# A minibinder against a helix and strand edge of a Campylobacterales periplasmic protein

An arginine stood out at this site, projecting from a target helix with a charged tip and a long stem against which nonpolar side chains could rest. Beside that helix ran an open strand edge. The target was a periplasmic protein from Campylobacterales, possibly a single domain of it, and the binder had 70 residues.

Target sequence: MVLLFMLIVYVNYVMHFQKDVEKIEKNIVNIEQRILKEEKLFEQRDKFKEINVTKGYTHLFYDGLKHSYSEAMGIFQQDIQLSAKRTNCTIVNTQWQDMPKDKGRGYEVLSLRLILSATPENFVKFQQHMRKKPQLFVFNQLNMVKERRKNLLRISITLFAYRSSENEK

Starting binder: MKKTYKLKLKLKNLDTGEEKEVKIKAENIEELFEKQAKVLEAAASSDDVEITMNDEDGGVVVFILPKDDD

Predicted starting complex, target first:
């Protein structure tokens, strides 16, 4: 009967179209899941490179209400000098490094290149002394070479500290 | 689970070019520093050596928690 044949053709056509739509929808969902996964991976990777201000780390920053950028850098250098002196580490060189200005993060990075001469024991004591200060300090690009004098290391470090900038004066 | 502190040191012998990797694992920061001092002292006493120090991921060495105890 012609009506039955036409119904069968119609049903086959609709089911094929629905399969194509379902395939497209599945692909869209898969792409969205991949994008979300990549965003999570990107967020995790950057988490260790930047301070998470929303977790209350701002209390470990130099206070931007009390200190300008240059003043905070000076205090940061003084903190390093004091810690080195108290732990019998010799400062060979200290160099301020320019950092990008605050890009709406609410904080600025303070960067110093430091070269020390110290015994292994005294360098560890220097790290411990710095850790006991109220500010957050990050040791970056830490490289050491033995000096000719026995048990003495030449230590090259980039040190980071942080200044709040949302309350800048 | 207990908080675990990890540090990786890459020791390069400057005479031979031989490289050695030392991993330090500790349950607290004081133990981490103590173990670090022993490794650095041994390396500094024996050979001309270059030491590169990183966290476990080969990245930045971070000393968070700079609070004065007590």

All structures and binding outcomes here were computed, with no experimental measurement behind them.

In the starting model, binder I29 and F33 lay against that arginine, R131, and the binder's helix continued across target V124 and P120. Binder V49, I51 and M53 paired their backbone with target K146, M144 and L142, and a long loop followed. Each variant was made from the best design so far, called the working design, and compared with it.

## The long loop and the paired strand

The first replacement, L65→H, changed a loop leucine that had no lasting contact with the target. Predicted binding was much stronger, and this became the working design. The binder settled differently, with H65 hydrogen-bonded to the backbone of target K132 and lying against K132, K133 and P134. A polar ring probably suited the exposed backbone at this helix end better than leucine could.

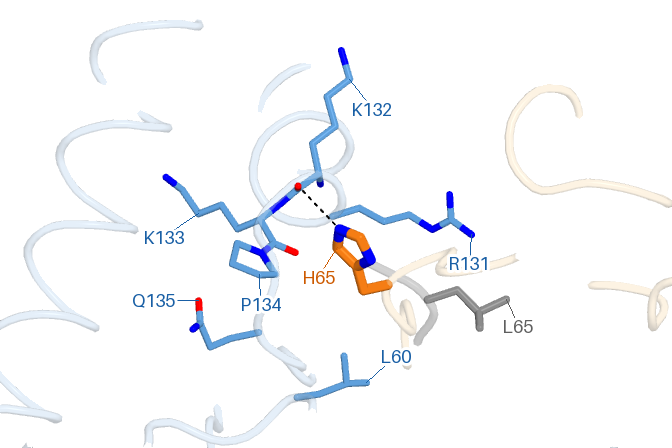
L65→H near target K132, K133 and P134, with the old side chain gray, the new one orange and target residues blue. In every panel, a dashed line is a polar contact in that particular model; some don't hold up in repeat predictions, and the text doesn't count them.

On the paired strand, E50→Q removed the charge from a glutamate that hydrogen-bonded to target N143 and rested against N143 and V145. It was predicted to destabilize the complex greatly, and E50 stayed. The variant could not be placed reliably. Since glutamine has nearly the same shape, the carboxylate itself may have mattered.

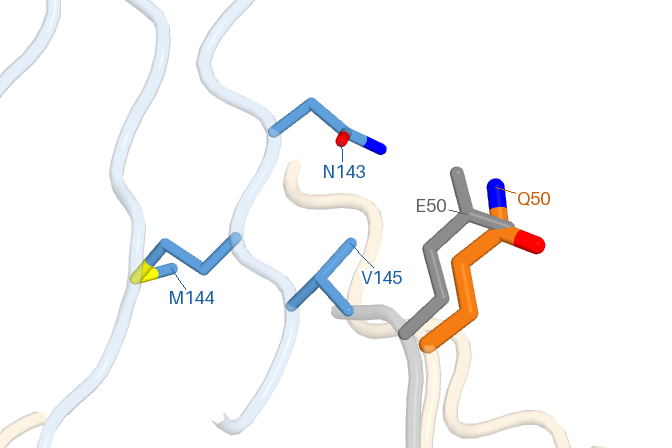
E50→Q, overlaid on the earlier pose beside target N143, M144 and V145.

Binder L14, in another loop, only grazed target V145. With L14→K, the binder was predicted to bind much more weakly, so leucine was retained. Lysine grazed V145 too, but the binder moved, loosening E50 from target N143 and breaking the H65 hydrogen bond to target K132. The harm therefore seemed indirect.

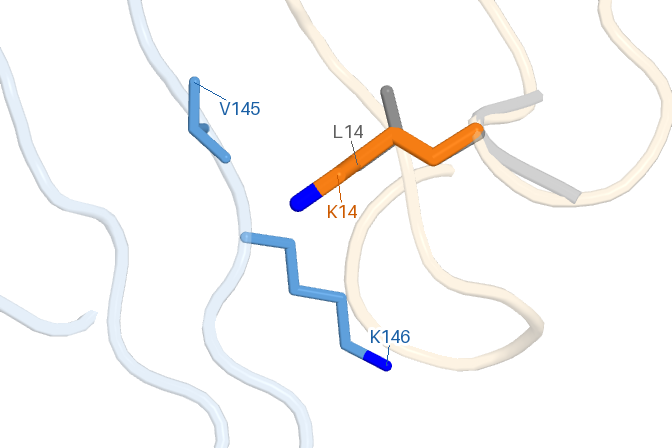
L14→K beside target V145 and K146.

V61→I enlarged a loop residue whose backbone bonded to that of target F139. The replacement was predicted to stabilize the complex and was carried forward. The backbone bond persisted in an adjusted pose, while H65 lost touch with target K133. No new contact accounted for the gain.

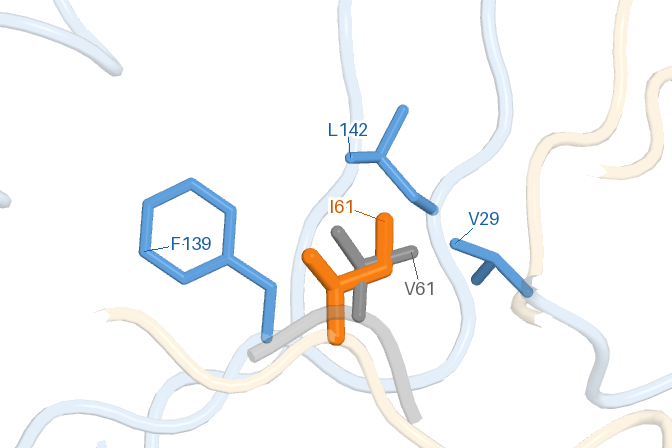
V61→I with target V29, F139 and L142.

Next, E56→W put a bulky aromatic ring in place of a loop glutamate with no regular target partner. Predicted binding was far weaker, and the variant was dropped. It had no dependable bound arrangement to inspect, although exchanging a probably solvated charge for so much bulk could have disturbed the loop.

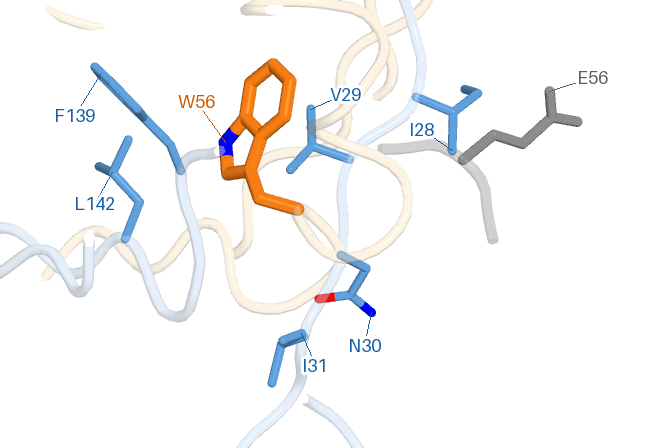
E56→W, overlaid on the earlier pose near target V29, F139 and L142.

Binder V60 sat against target V138 and N140. The V60→P variant was predicted to bind more tightly and became the working design. Proline kept both neighbours, though the binder repositioned and V49 lost its backbone bond to target K146. Because proline restricts backbone rotation, it may have held the loop in a suitable shape.

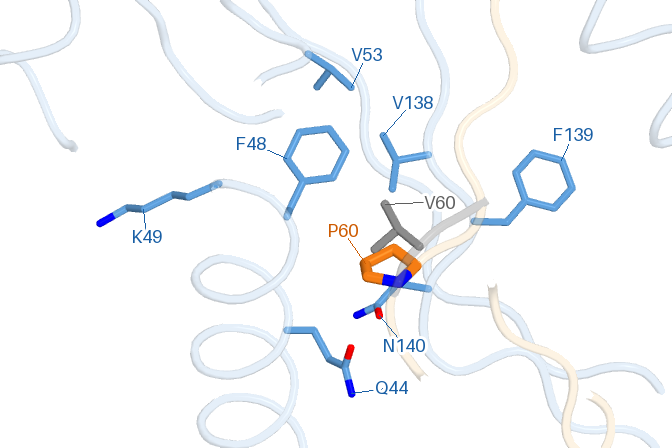
V60→P near target F48, V138 and N140.

F63→L trimmed a loop residue that touched target Q127, R131 and F139 and shared a backbone bond with F137. Predicted binding was essentially unchanged, and F63 remained. Leucine kept the bond and exchanged the Q127 contact for one with F137, suggesting that a smaller hydrophobic group could serve here.

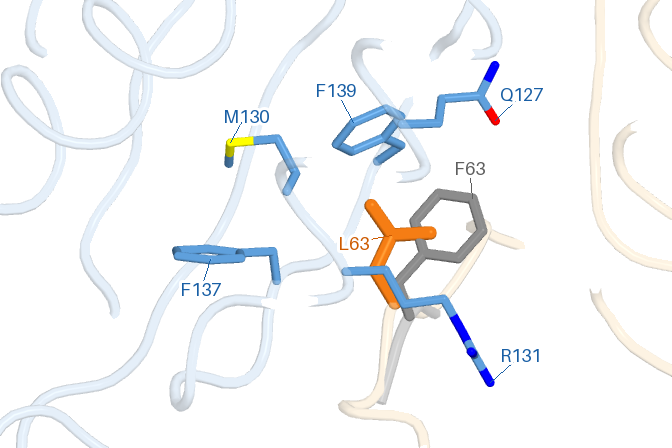
F63→L among target Q127, R131, F137 and F139.

P60→E replaced the new proline, still against target V138 and N140. This variant was predicted to bind more weakly and was set aside. Glutamate retained those neighbours and also reached target F160, but the added flexibility, or a charge near nonpolar groups, probably outweighed that contact.

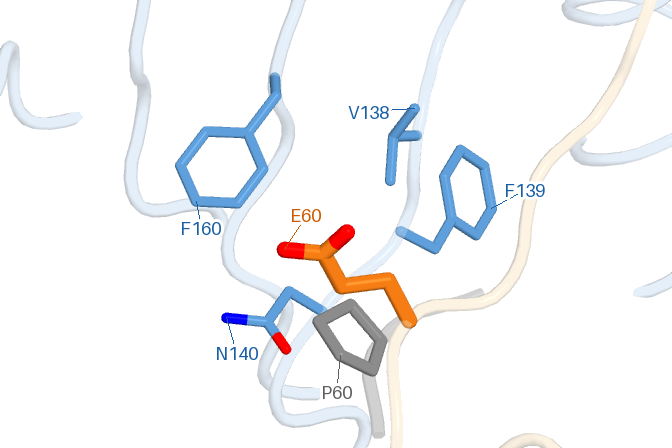
P60→E beside target V138, N140 and F160.

## The binder helix and its adjoining turn

In the turn after the binder helix, D47 formed a salt bridge with target K146 and touched R148. D47→P left predicted binding about the same and was not adopted. Proline merely brushed K146, so the salt bridge may have been worth little, as is common where water competes for the charges.

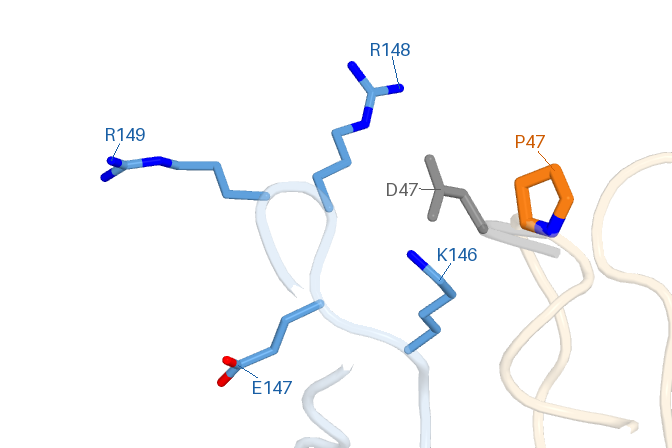
D47→P near target K146 and R148.

D47→F exchanged the same salt-bridging aspartate for an aromatic residue. The complex was predicted to be about as stable as before, and D47 stayed. Phenylalanine hardly reached target K146, but binder D48 took over the salt bridge and V49 regained its backbone bond, which may have compensated.

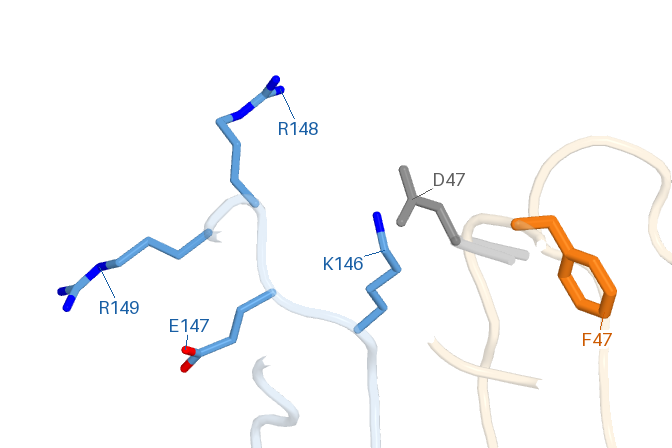
D47→F near target K146, E147 and R148.

Within the helix, Q36 leaned on target V124 and hydrogen-bonded to Q127. Q36→H was predicted to destabilize the complex, so glutamine was kept. Histidine made both interactions, while binder P60 lost contact with target V138. The rigid ring perhaps fitted less easily, but the local contacts gave no clear explanation.

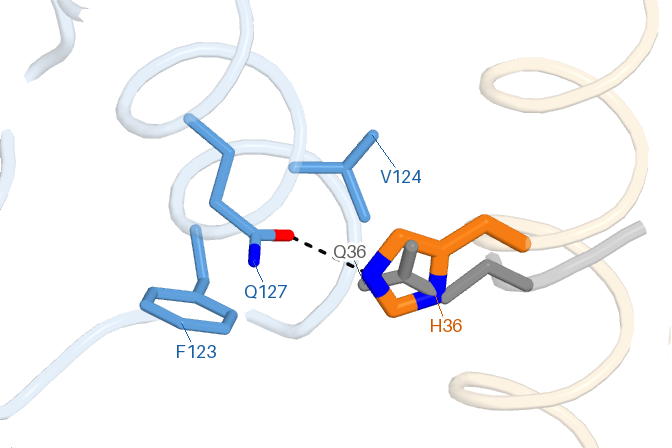
Q36→H facing target F123, V124 and Q127.

A44→M/S46→I/I64→Q altered the helix end, the turn and the long loop together. A44 had lightly touched target P120, K146 and L153, and S46 had skimmed K146. I64 had rested on target Y57 and made a backbone hydrogen bond with R131. Predicted binding was stronger, and all three replacements entered the working design.

M44 nestled among target P120, K146, N151, L152 and L153. Both M44 and I46 made backbone hydrogen bonds with K146, while Q64 made one with target Y57 and touched L60. Binder V49 paired with K146 again and Y5 bonded to R131, although binder D47 and D69 lost their salt bridges. Methionine plausibly filled space that alanine had left empty, but no variant separated its contribution from the others.

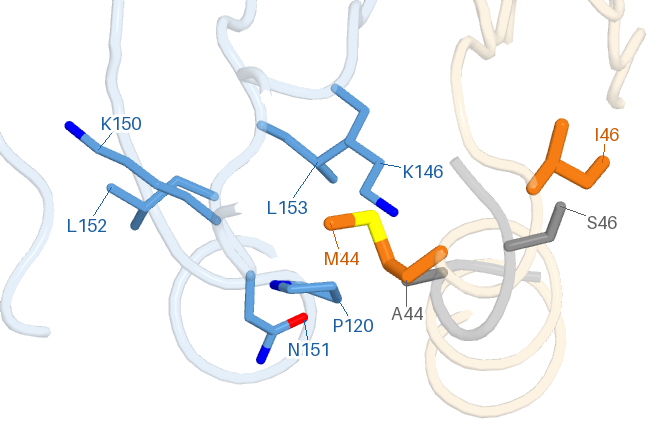
A44→M/S46→I near target P120, K146, N151 and L153.

Binder L40 contacted target M144, E41 contacted P120, and V49 both lay against K146 and paired with its backbone. The combination L40→I/E41→A/V49→T was predicted to bind more weakly and was discarded. I40 reached P120 as well as M144, but A41 had no consistent partner, T49 lost the pairing, and I46 lost its bond to K146. Fraying at this end of the strand was a possible cause, though no single replacement could be blamed.

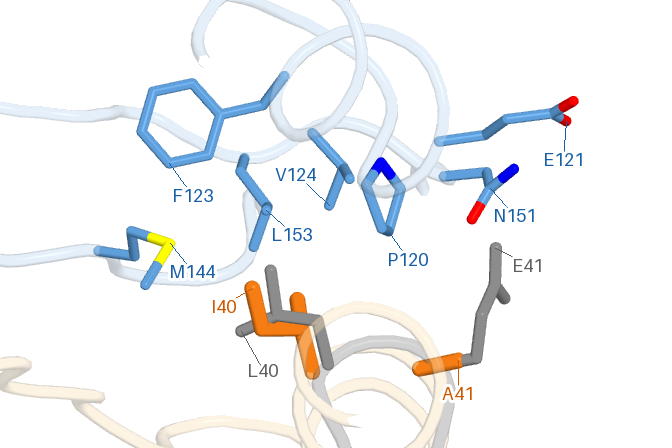
L40→I/E41→A near target P120, V124 and M144.

L40→W/M53→G/I61→V changed the leucine against target M144, the methionine that touched and paired with target L142, and the isoleucine bonded to target F139. Together they were predicted to destabilize the complex severely, and none was kept. W40 spread across target P120, F123, V124 and M144, and V61 held its backbone bond. However, G53 lost the pairing, the binder moved, and Y5 and Q36 lost their hydrogen bonds. Tryptophan may have wedged the helices apart, or glycine may have slackened the strand.

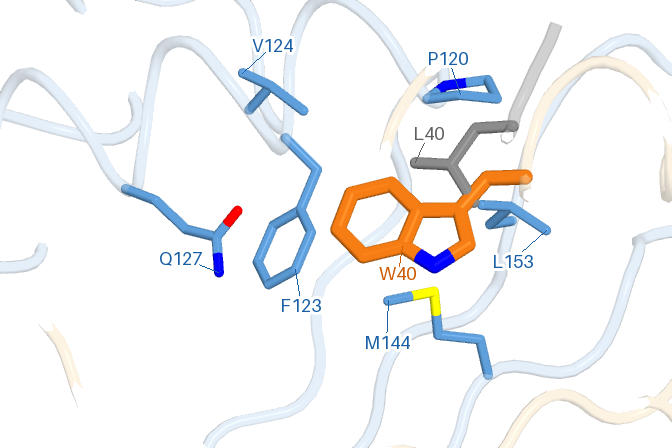
L40→W among target P120, F123, V124 and M144.

## The loop beside target F139 and the binder's first strand

I61→R introduced a long, charged side chain where the binder backbone bonded to target F139. Predicted binding was weaker, and isoleucine stayed. In the altered pose, R61 only skirted V138 and F139 without that bond, and neighbouring P60 and V62 lost contacts too. A branched nonpolar residue probably supported the extended backbone better, since both valine and isoleucine had preserved the bond.

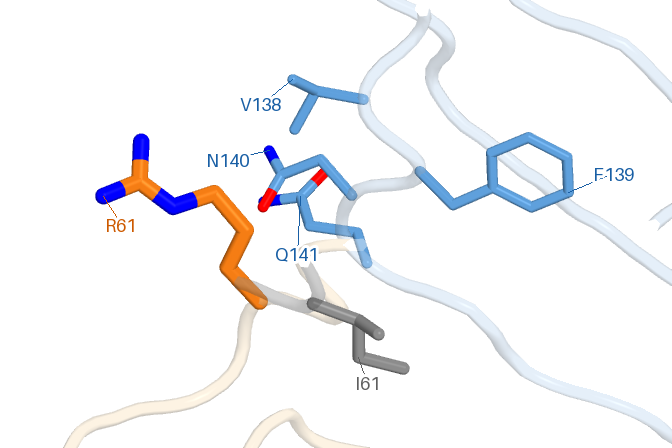
I61→R beside target V138, F139 and N140.

On the binder's first strand, K12 made no persistent target contact. K12→I produced no appreciable change in predicted binding and was not carried forward. Isoleucine just reached target K37, apparently too lightly to matter.

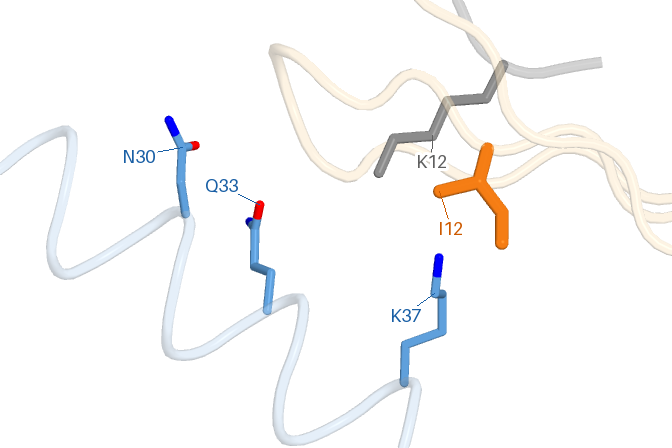
K12→I near target N30, Q33 and K37.

K12→R preserved the charge of that same unengaged lysine. The variant was predicted to bind about as tightly as the working design, which kept K12. Arginine found no lasting partner either, consistent with a position outside the interface.

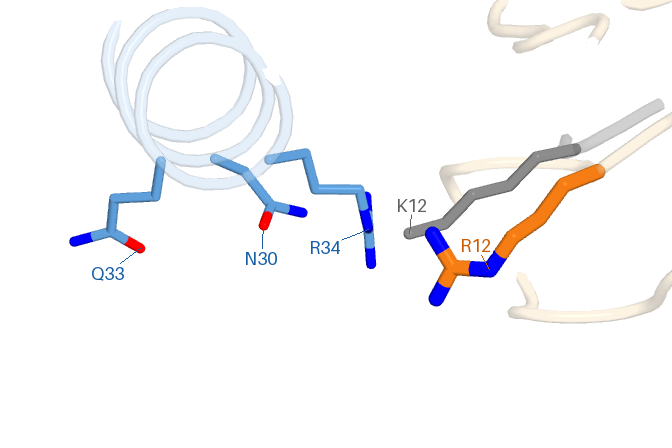
K12→R near target N30, Q33 and R34.

## The whole interface

The best design overall came from the A44→M/S46→I/I64→Q variant, which also carried V60→P, V61→I and L65→H. It was predicted to bind much more tightly than the start, with a confidently modelled interface.

Final binder: MKKTYKLKLKLKNLDTGEEKEVKIKAENIEELFEKQAKVLEAAMSIDDVEITMNDEDGGPIVFQHPKDDD

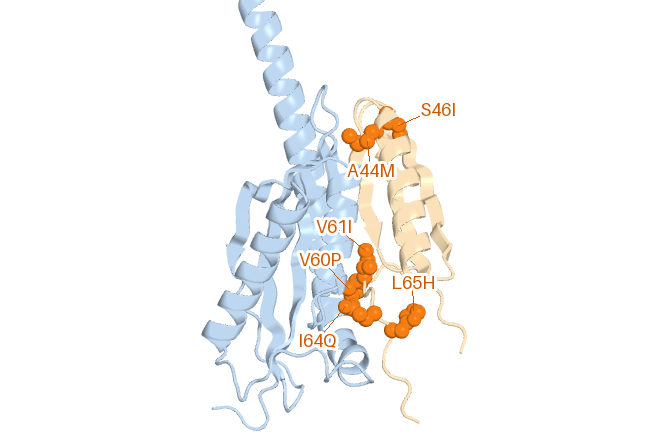
The final complex, with the target pale blue, the binder pale orange and side chains that differ from the start as orange spheres.

The predictions favored a binder that extended the target's sheet, with nonpolar V49, I51 and M53 paired to target K146, M144 and L142, and glutamate at binder position 50 facing N143. On the binder helix, hydrophobic I29, F33 and L40 covered the surface from target R131 to M144, and glutamine was preferred to histidine at 36. Methionine at 44 fitted beside target P120 and L153, though it was favored only as a set with I46 and Q64. In the long loop, the predictions preferred proline at 60, isoleucine at 61 and histidine at 65, and accepted phenylalanine or leucine at 63.

Binder positions 12 and 47 tolerated the replacements tried. The predictions argued against glutamine at 50, lysine at 14, tryptophan at 56 and the charged residues tried at 60 and 61, and against combinations that added helix contacts while giving up backbone pairing along the strand.